# Nanobody substitutions against a bacterial glutaredoxin

The target was a bacterial glutaredoxin, a small thiol-disulfide redox protein.

Target sequence: MQPVTLYATATCPYCHRAEQLLAQKGVADVTLIRVDLDADARQRMVTVTGRRTVPQIFVGDTHVGGYDDLAALERAGKLDLLLAGA

Starting nanobody: QVQLVESGGGLVQAEGSLRLSCLVSGDVKYYISLGWYRQAPGKQREFVARINFNGKTYYADSVRGRFTISKDNSKKTLYLQMGSLQPEDTAVYYCRLRIRNYYWGQGTQVTVSS

The predicted pose of the binder on its target:
């Protein structure tokens, strides 16, 4: 299963929804990067995504996007394949 | 502006070891990952190992326990320590940097004789 990285803040509702969806898909090891606690991490998020908003989700090296993008992959039946490395 | 240069390849006997290096040049402060990929003649390029910006590492099953990926941020260098080498490890090894784009090195040949 590909590793998952989540850029988030403490009070972000869509970040929580992203965590819940990933847990439902059986992802046990999510690397959580708190951009509200680390300004360097926020700059890193902007550099690697071109986006300033949270959440931002990576599966392996693939930038999925935010919660809506993650949910769209799940609704399309494509999230399991991405998690598996396809 | 960003360039990756691999070195350290060569001919080695089975069960031997090699250490590959990849120098990352250019103004690279933030990235998603650095990694090693390999391509044997007539085969598709395949993943070997990856290290994220925060230091977390990932390995292909075929090399787990034999290869170690690491980086030295001060030298801007990615390493692959390859142990217990087998003829099946013979390939051109490529360094890759992931930011928003992918950057590839030119490759270094590793040949493992039986």

The site spanned the target's helical face from D40 to T49, neighbouring strand residues including T31 and F58, and loops around P3 and D61. Numbering is sequential along each chain and follows no antibody scheme. All structures and binding effects here are model predictions, and experiments might show otherwise.

Each step altered the reference, meaning the best design so far, and was compared with it. Substitutions always refer to the nanobody.

## Step 1: S33K + R50G

S33K + R50G was predicted to weaken binding greatly. S33 in CDR1 had hydrogen-bonded to the target's D61, and R50 in CDR2 had formed a salt bridge with the same residue. The variant had no reliable pose and was dropped. Lysine apparently could not make up for removing both partners of that carboxylate.

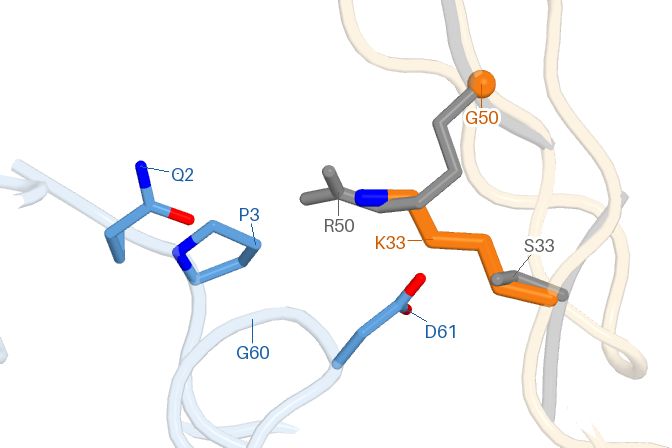
S33K + R50G overlaid on the reference pose, with old side chains gray, new ones orange, and target Q2, P3, G60 and D61 blue. Here and below, any dashes link polar atoms that lie close in one sampled model; the text follows the consensus of the predictions, so the two can differ.

## Step 2: Y31M + R100M

Predicted affinity fell sharply with Y31M + R100M. Y31 in CDR1 had only grazed the target's R44 and V48, while R100 in CDR3 had lain against target V48, T49 and G50. The methionine variant could not be placed with confidence, leaving it unclear which loss mattered.

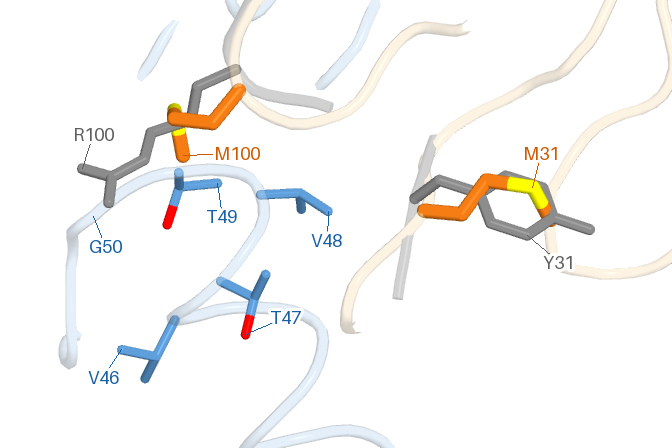
Y31M + R100M overlaid on the reference pose beside target residues V46 to G50.

## Step 3: Y30K + S33Y

With Y30K + S33Y, the modelled interface deteriorated severely. Y30 in CDR1 had hydrogen-bonded to target D40 and rested on Q43, R44 and T47, and S33 had bonded to target D61. No dependable pose emerged. Lysine lacks tyrosine's flat packing surface, and tyrosine is much bulkier than serine, so either could have contributed.

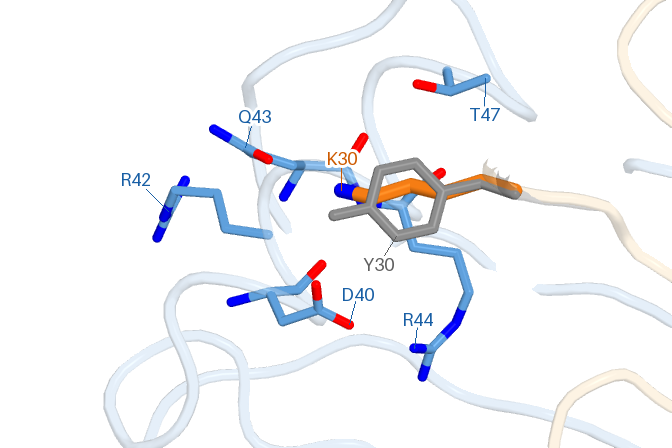
Y30K overlaid on the reference pose near target D40, Q43, R44 and T47.

## Step 4: N54D

N54D was predicted to strengthen binding and became the reference. This CDR2 position only brushed target T31, before and after. Elsewhere, nanobody Y58 gained contact with target Q2, and nanobody R100 left target G50. The direct contacts did not explain the gain, although a negative charge near the target's R44 may have helped.

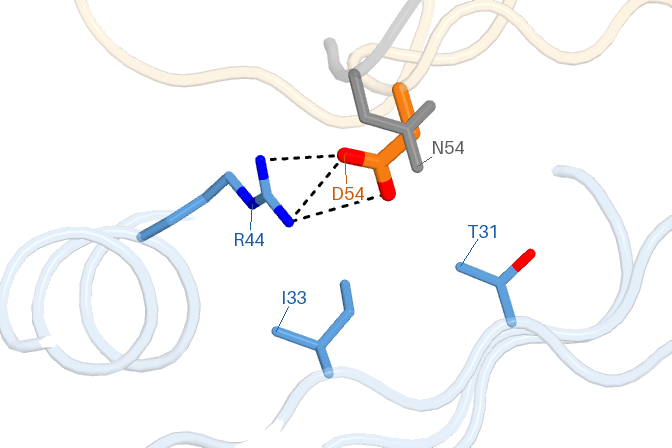
N54D with target T31, I33 and R44.

## Step 5: F53M + K56N

The modelled interface improved with F53M + K56N, both in CDR2, and the pair was carried forward. Methionine lay against target R44 as phenylalanine had. Asparagine kept lysine's contact with target P3 and hydrogen bond to T31, but gave up the salt bridge with D29. Nanobody R100 traded packing on target T47 for a hydrogen bond to its backbone.

In this design, nanobody D54 also formed a salt bridge with target R44. The smaller or more flexible side chains may have let CDR2 settle better, but neither could be credited alone.

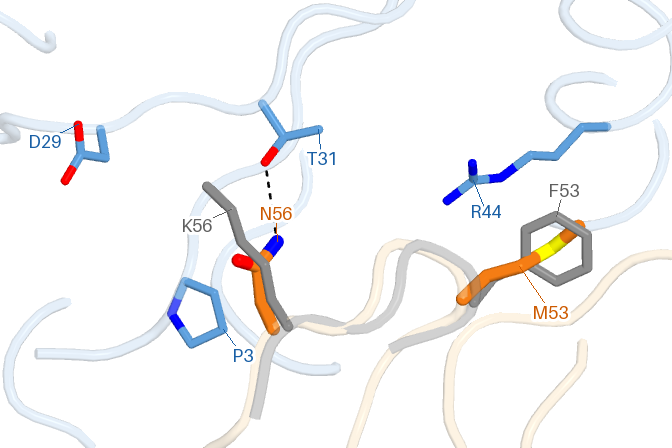
F53M + K56N with target P3, D29, T31 and R44.

## Step 6: R98K

R98K lowered predicted affinity and was not kept. In CDR3, arginine had hydrogen-bonded to the backbone of target D61, whereas lysine merely rested against that residue. Nanobody Y58 also lost its contacts with target M1 and A84. Since the charge was unchanged, arginine's reach and hydrogen-bonding geometry probably mattered.

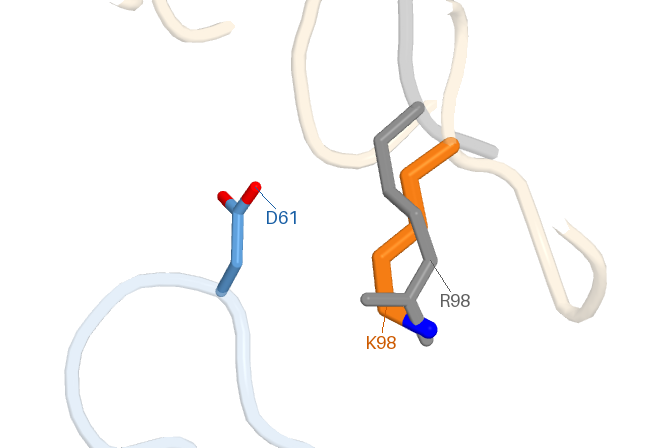
R98K beside target D61.

## Step 7: M53F + D54N

M53F + D54N, which restored two starting residues, was predicted to weaken binding considerably. Phenylalanine still lay on target R44, but asparagine lost aspartate's salt bridge to R44 and its packing on target T31. The nanobody's K29 also parted from target D40, and its N56 from target P3. Removing the negative charge was a plausible cause, though not isolated here.

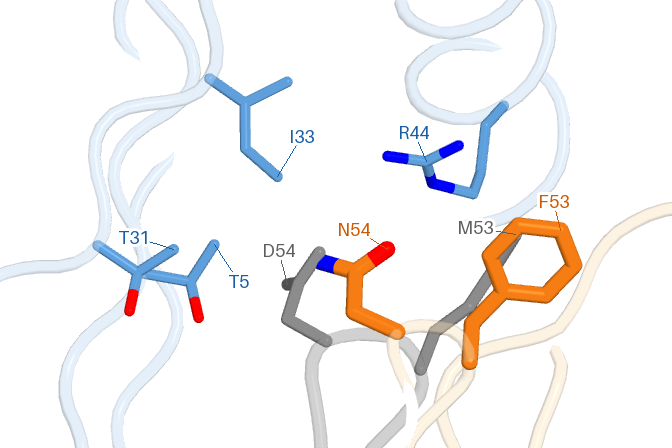
M53F + D54N with target T5, T31, I33 and R44.

## Step 8: D54Y + Y58Q

D54Y + Y58Q brought a steep fall in predicted affinity. Tyrosine at 54 touched target T5, T31 and I33 and hydrogen-bonded to target Y7 and R44, but could form no salt bridge. Glutamine at 58, also in CDR2, kept only target Q2, losing M1, P3 and the hydrogen bond to the A84 backbone. The added contacts apparently did not offset those losses.

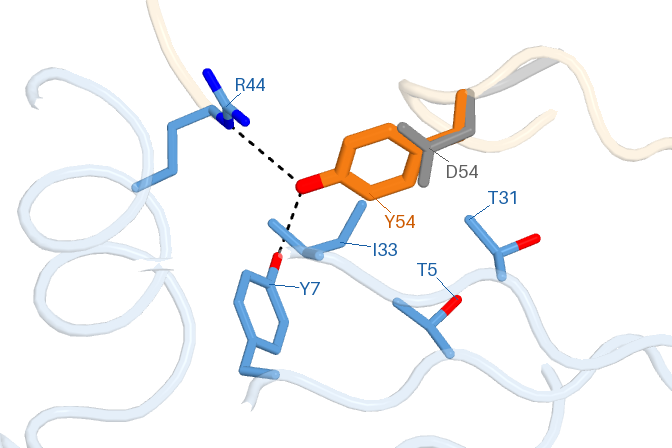
D54Y with target T5, Y7, T31, I33 and R44.

## Step 9: N56G

The modelled interface deteriorated markedly with N56G. Asparagine had leaned on target P3 and hydrogen-bonded to target T31, while glycine made no lasting contact. Nanobody R100 also lost its hydrogen bond to the target's T47 backbone. Position 56 seemed to need a side chain that reached the target, and glycine may also have loosened the loop.

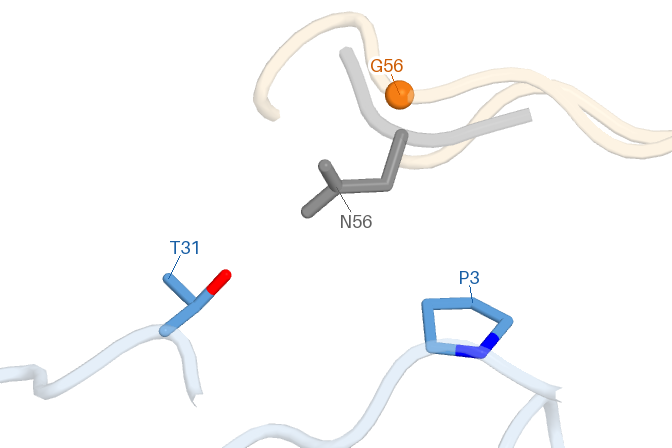
N56G with target P3 and T31.

## Step 10: N52F + Y58F

N52F + Y58F was predicted to weaken binding. In CDR2, N52 had scarcely reached target P3 and T5, whereas phenylalanine packed against P3 and G60. At 58, removing the hydroxyl eliminated the hydrogen bond to target A84, and only the contact with Q2 remained. Nanobody R50 also lost a hydrogen bond to target Q2. The new hydrophobic contact seemed a poor trade for these polar ones.

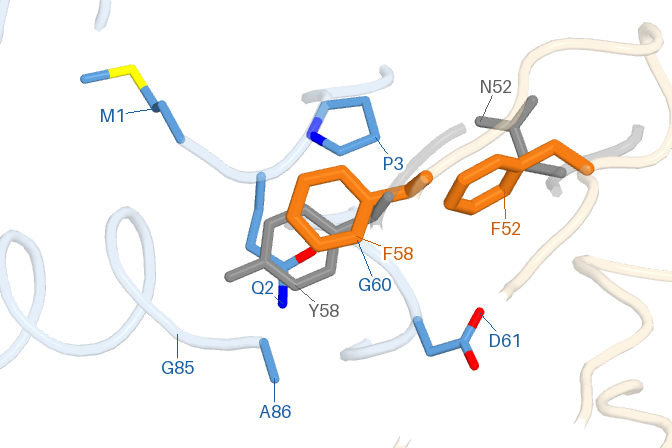
N52F + Y58F with target M1, Q2, P3, G60, D61, G85 and A86.

## Step 11: T57I

Predicted affinity dropped heavily with T57I. This CDR2 threonine had only skimmed target P3, and isoleucine made no stable contact. Nanobody D54 gained a hydrogen bond to target T5, but the salt bridges from nanobody K29 and R50 to target D40 and D61 disappeared. The effect was probably indirect, through a shift in the loop or pose.

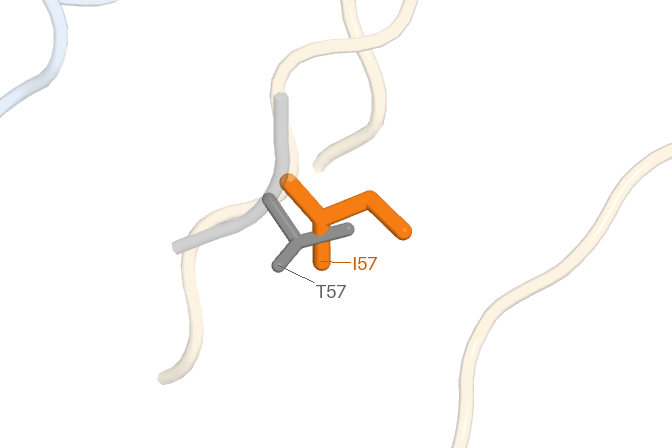
T57I, with no target residue close enough to be drawn.

## Step 12: D54S

D54S was predicted to weaken binding substantially. Aspartate had rested on target T31 and paired with R44, while serine held neither. Nanobody N56 lost target P3, and nanobody Y58 lost target M1 and A84. Together with step 4, this single substitution suggested that the carboxylate helped seat the surrounding CDR2.

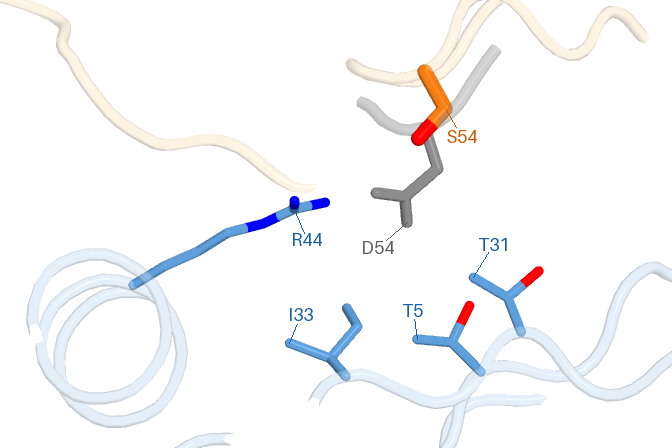
D54S with target T5, T31, I33 and R44.

## Step 13: K29R + I32V

Predicted affinity rose with K29R + I32V, and this CDR1 pair joined the reference. Arginine preserved the salt bridge with target D40, and valine touched target V48, F58 and D61 just as isoleucine had. Nanobody R98 gained packing on target D61, and nanobody R100 swapped its hydrogen bond to target T47 for packing. A subtly better fit was possible, but the contacts did not show which substitution helped.

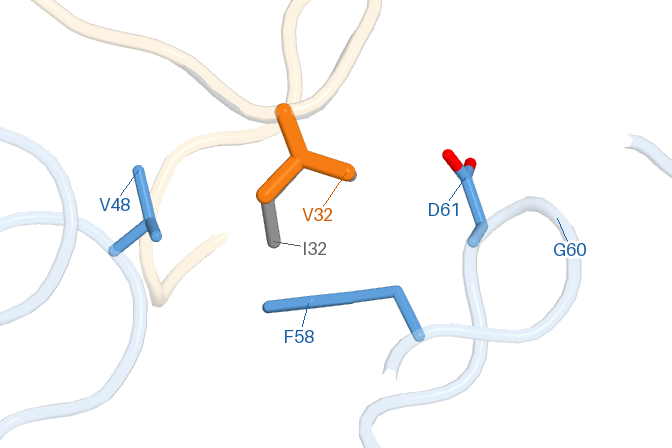
I32V with target V48, F58, G60 and D61.

## Step 14: S33Y

S33Y made the modelled interface deteriorate badly. Serine's hydrogen bond to target D61 gave way to packing against G60 and D61, and nanobody R50 lost its salt bridge to D61. New contacts from nanobody Y58 to target Q2 and from nanobody I99 to target T47 did not compensate. The ring probably crowded the polar network around the aspartate.

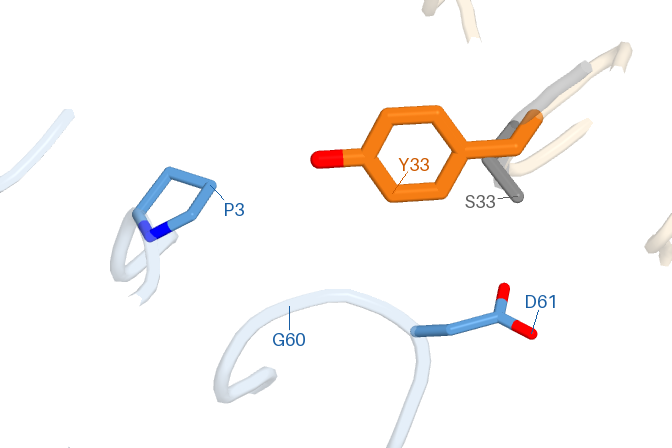
S33Y with target P3, G60 and D61.

## Step 15: N52R + M53F

N52R + M53F lowered predicted affinity. Arginine reached further than asparagine, packing against target P3 and hydrogen-bonding to T5, and phenylalanine added target I33 to its contact with R44. However, nanobody D54 lost both target T31 and R44, and nanobody R50 lost its bond to target Q2. The bulkier residues may have displaced their neighbours.

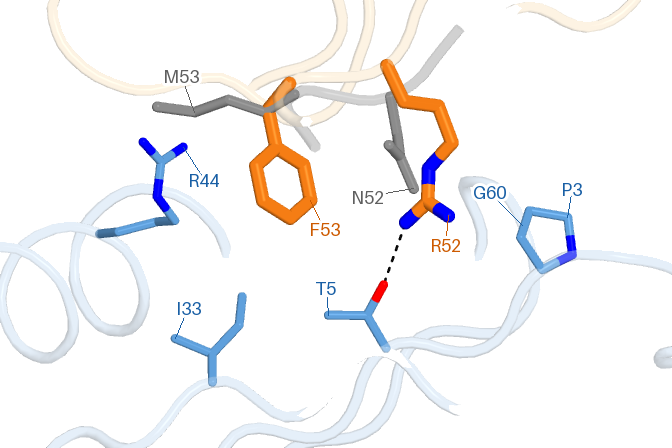
N52R + M53F with target P3, T5, I33, R44 and G60.

## Step 16: R98S + Y102G

R98S + Y102G, both in CDR3, was predicted to weaken binding drastically. R98 had lain against target D61 and hydrogen-bonded to its backbone, while Y102 had hardly touched it. The variant had no trustworthy pose. Losing arginine fitted the result of step 6, though glycine could also have destabilized the loop.

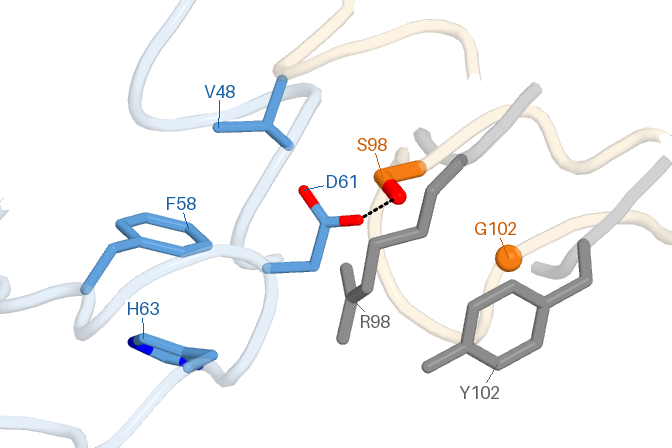
R98S + Y102G with target V48, F58, D61 and H63.

## The resulting design

The best design came from step 13 and carried K29R + I32V + F53M + N54D + K56N. Its interface was modelled with confidence, and its predicted binding was far stronger than that of the starting nanobody.

Final nanobody: QVQLVESGGGLVQAEGSLRLSCLVSGDVRYYVSLGWYRQAPGKQREFVARINMDGNTYYADSVRGRFTISKDNSKKTLYLQMGSLQPEDTAVYYCRLRIRNYYWGQGTQVTVSS

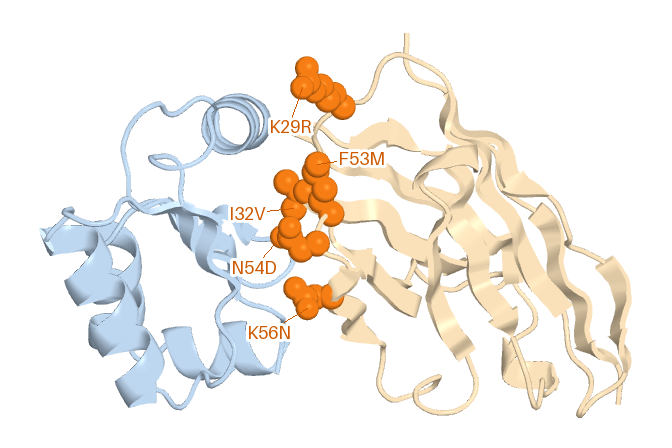
The final complex, with the target pale blue, the nanobody pale orange and the substituted side chains as orange spheres.

## What the target wanted from a binder

The predictions favored surrounding the target's D61 with a small hydrogen-bonding residue at nanobody position 33 and arginines at 50, 96 and 98, although R96 was never varied. Along the target's helix, they favored complementary charges, with nanobody R29 facing D40 and nanobody D54 facing R44. Nanobody Y30, M53 and R100 supplied packing there, and a compact hydrophobic residue at 32 covered target V48 and F58.

Near the target's N-terminus, the models preferred a polar side chain at nanobody position 56 that could bond to target T31, and tyrosine at 58 to reach the target's A84 backbone. They disfavored bulk at 33, a neutral residue at 54, lysine at 98, glycine at 56 and isoleucine at 57. Large residues at 52 also fared poorly, though only tested in pairs. Extra contacts repeatedly failed to raise predicted affinity when existing salt bridges or hydrogen bonds were lost.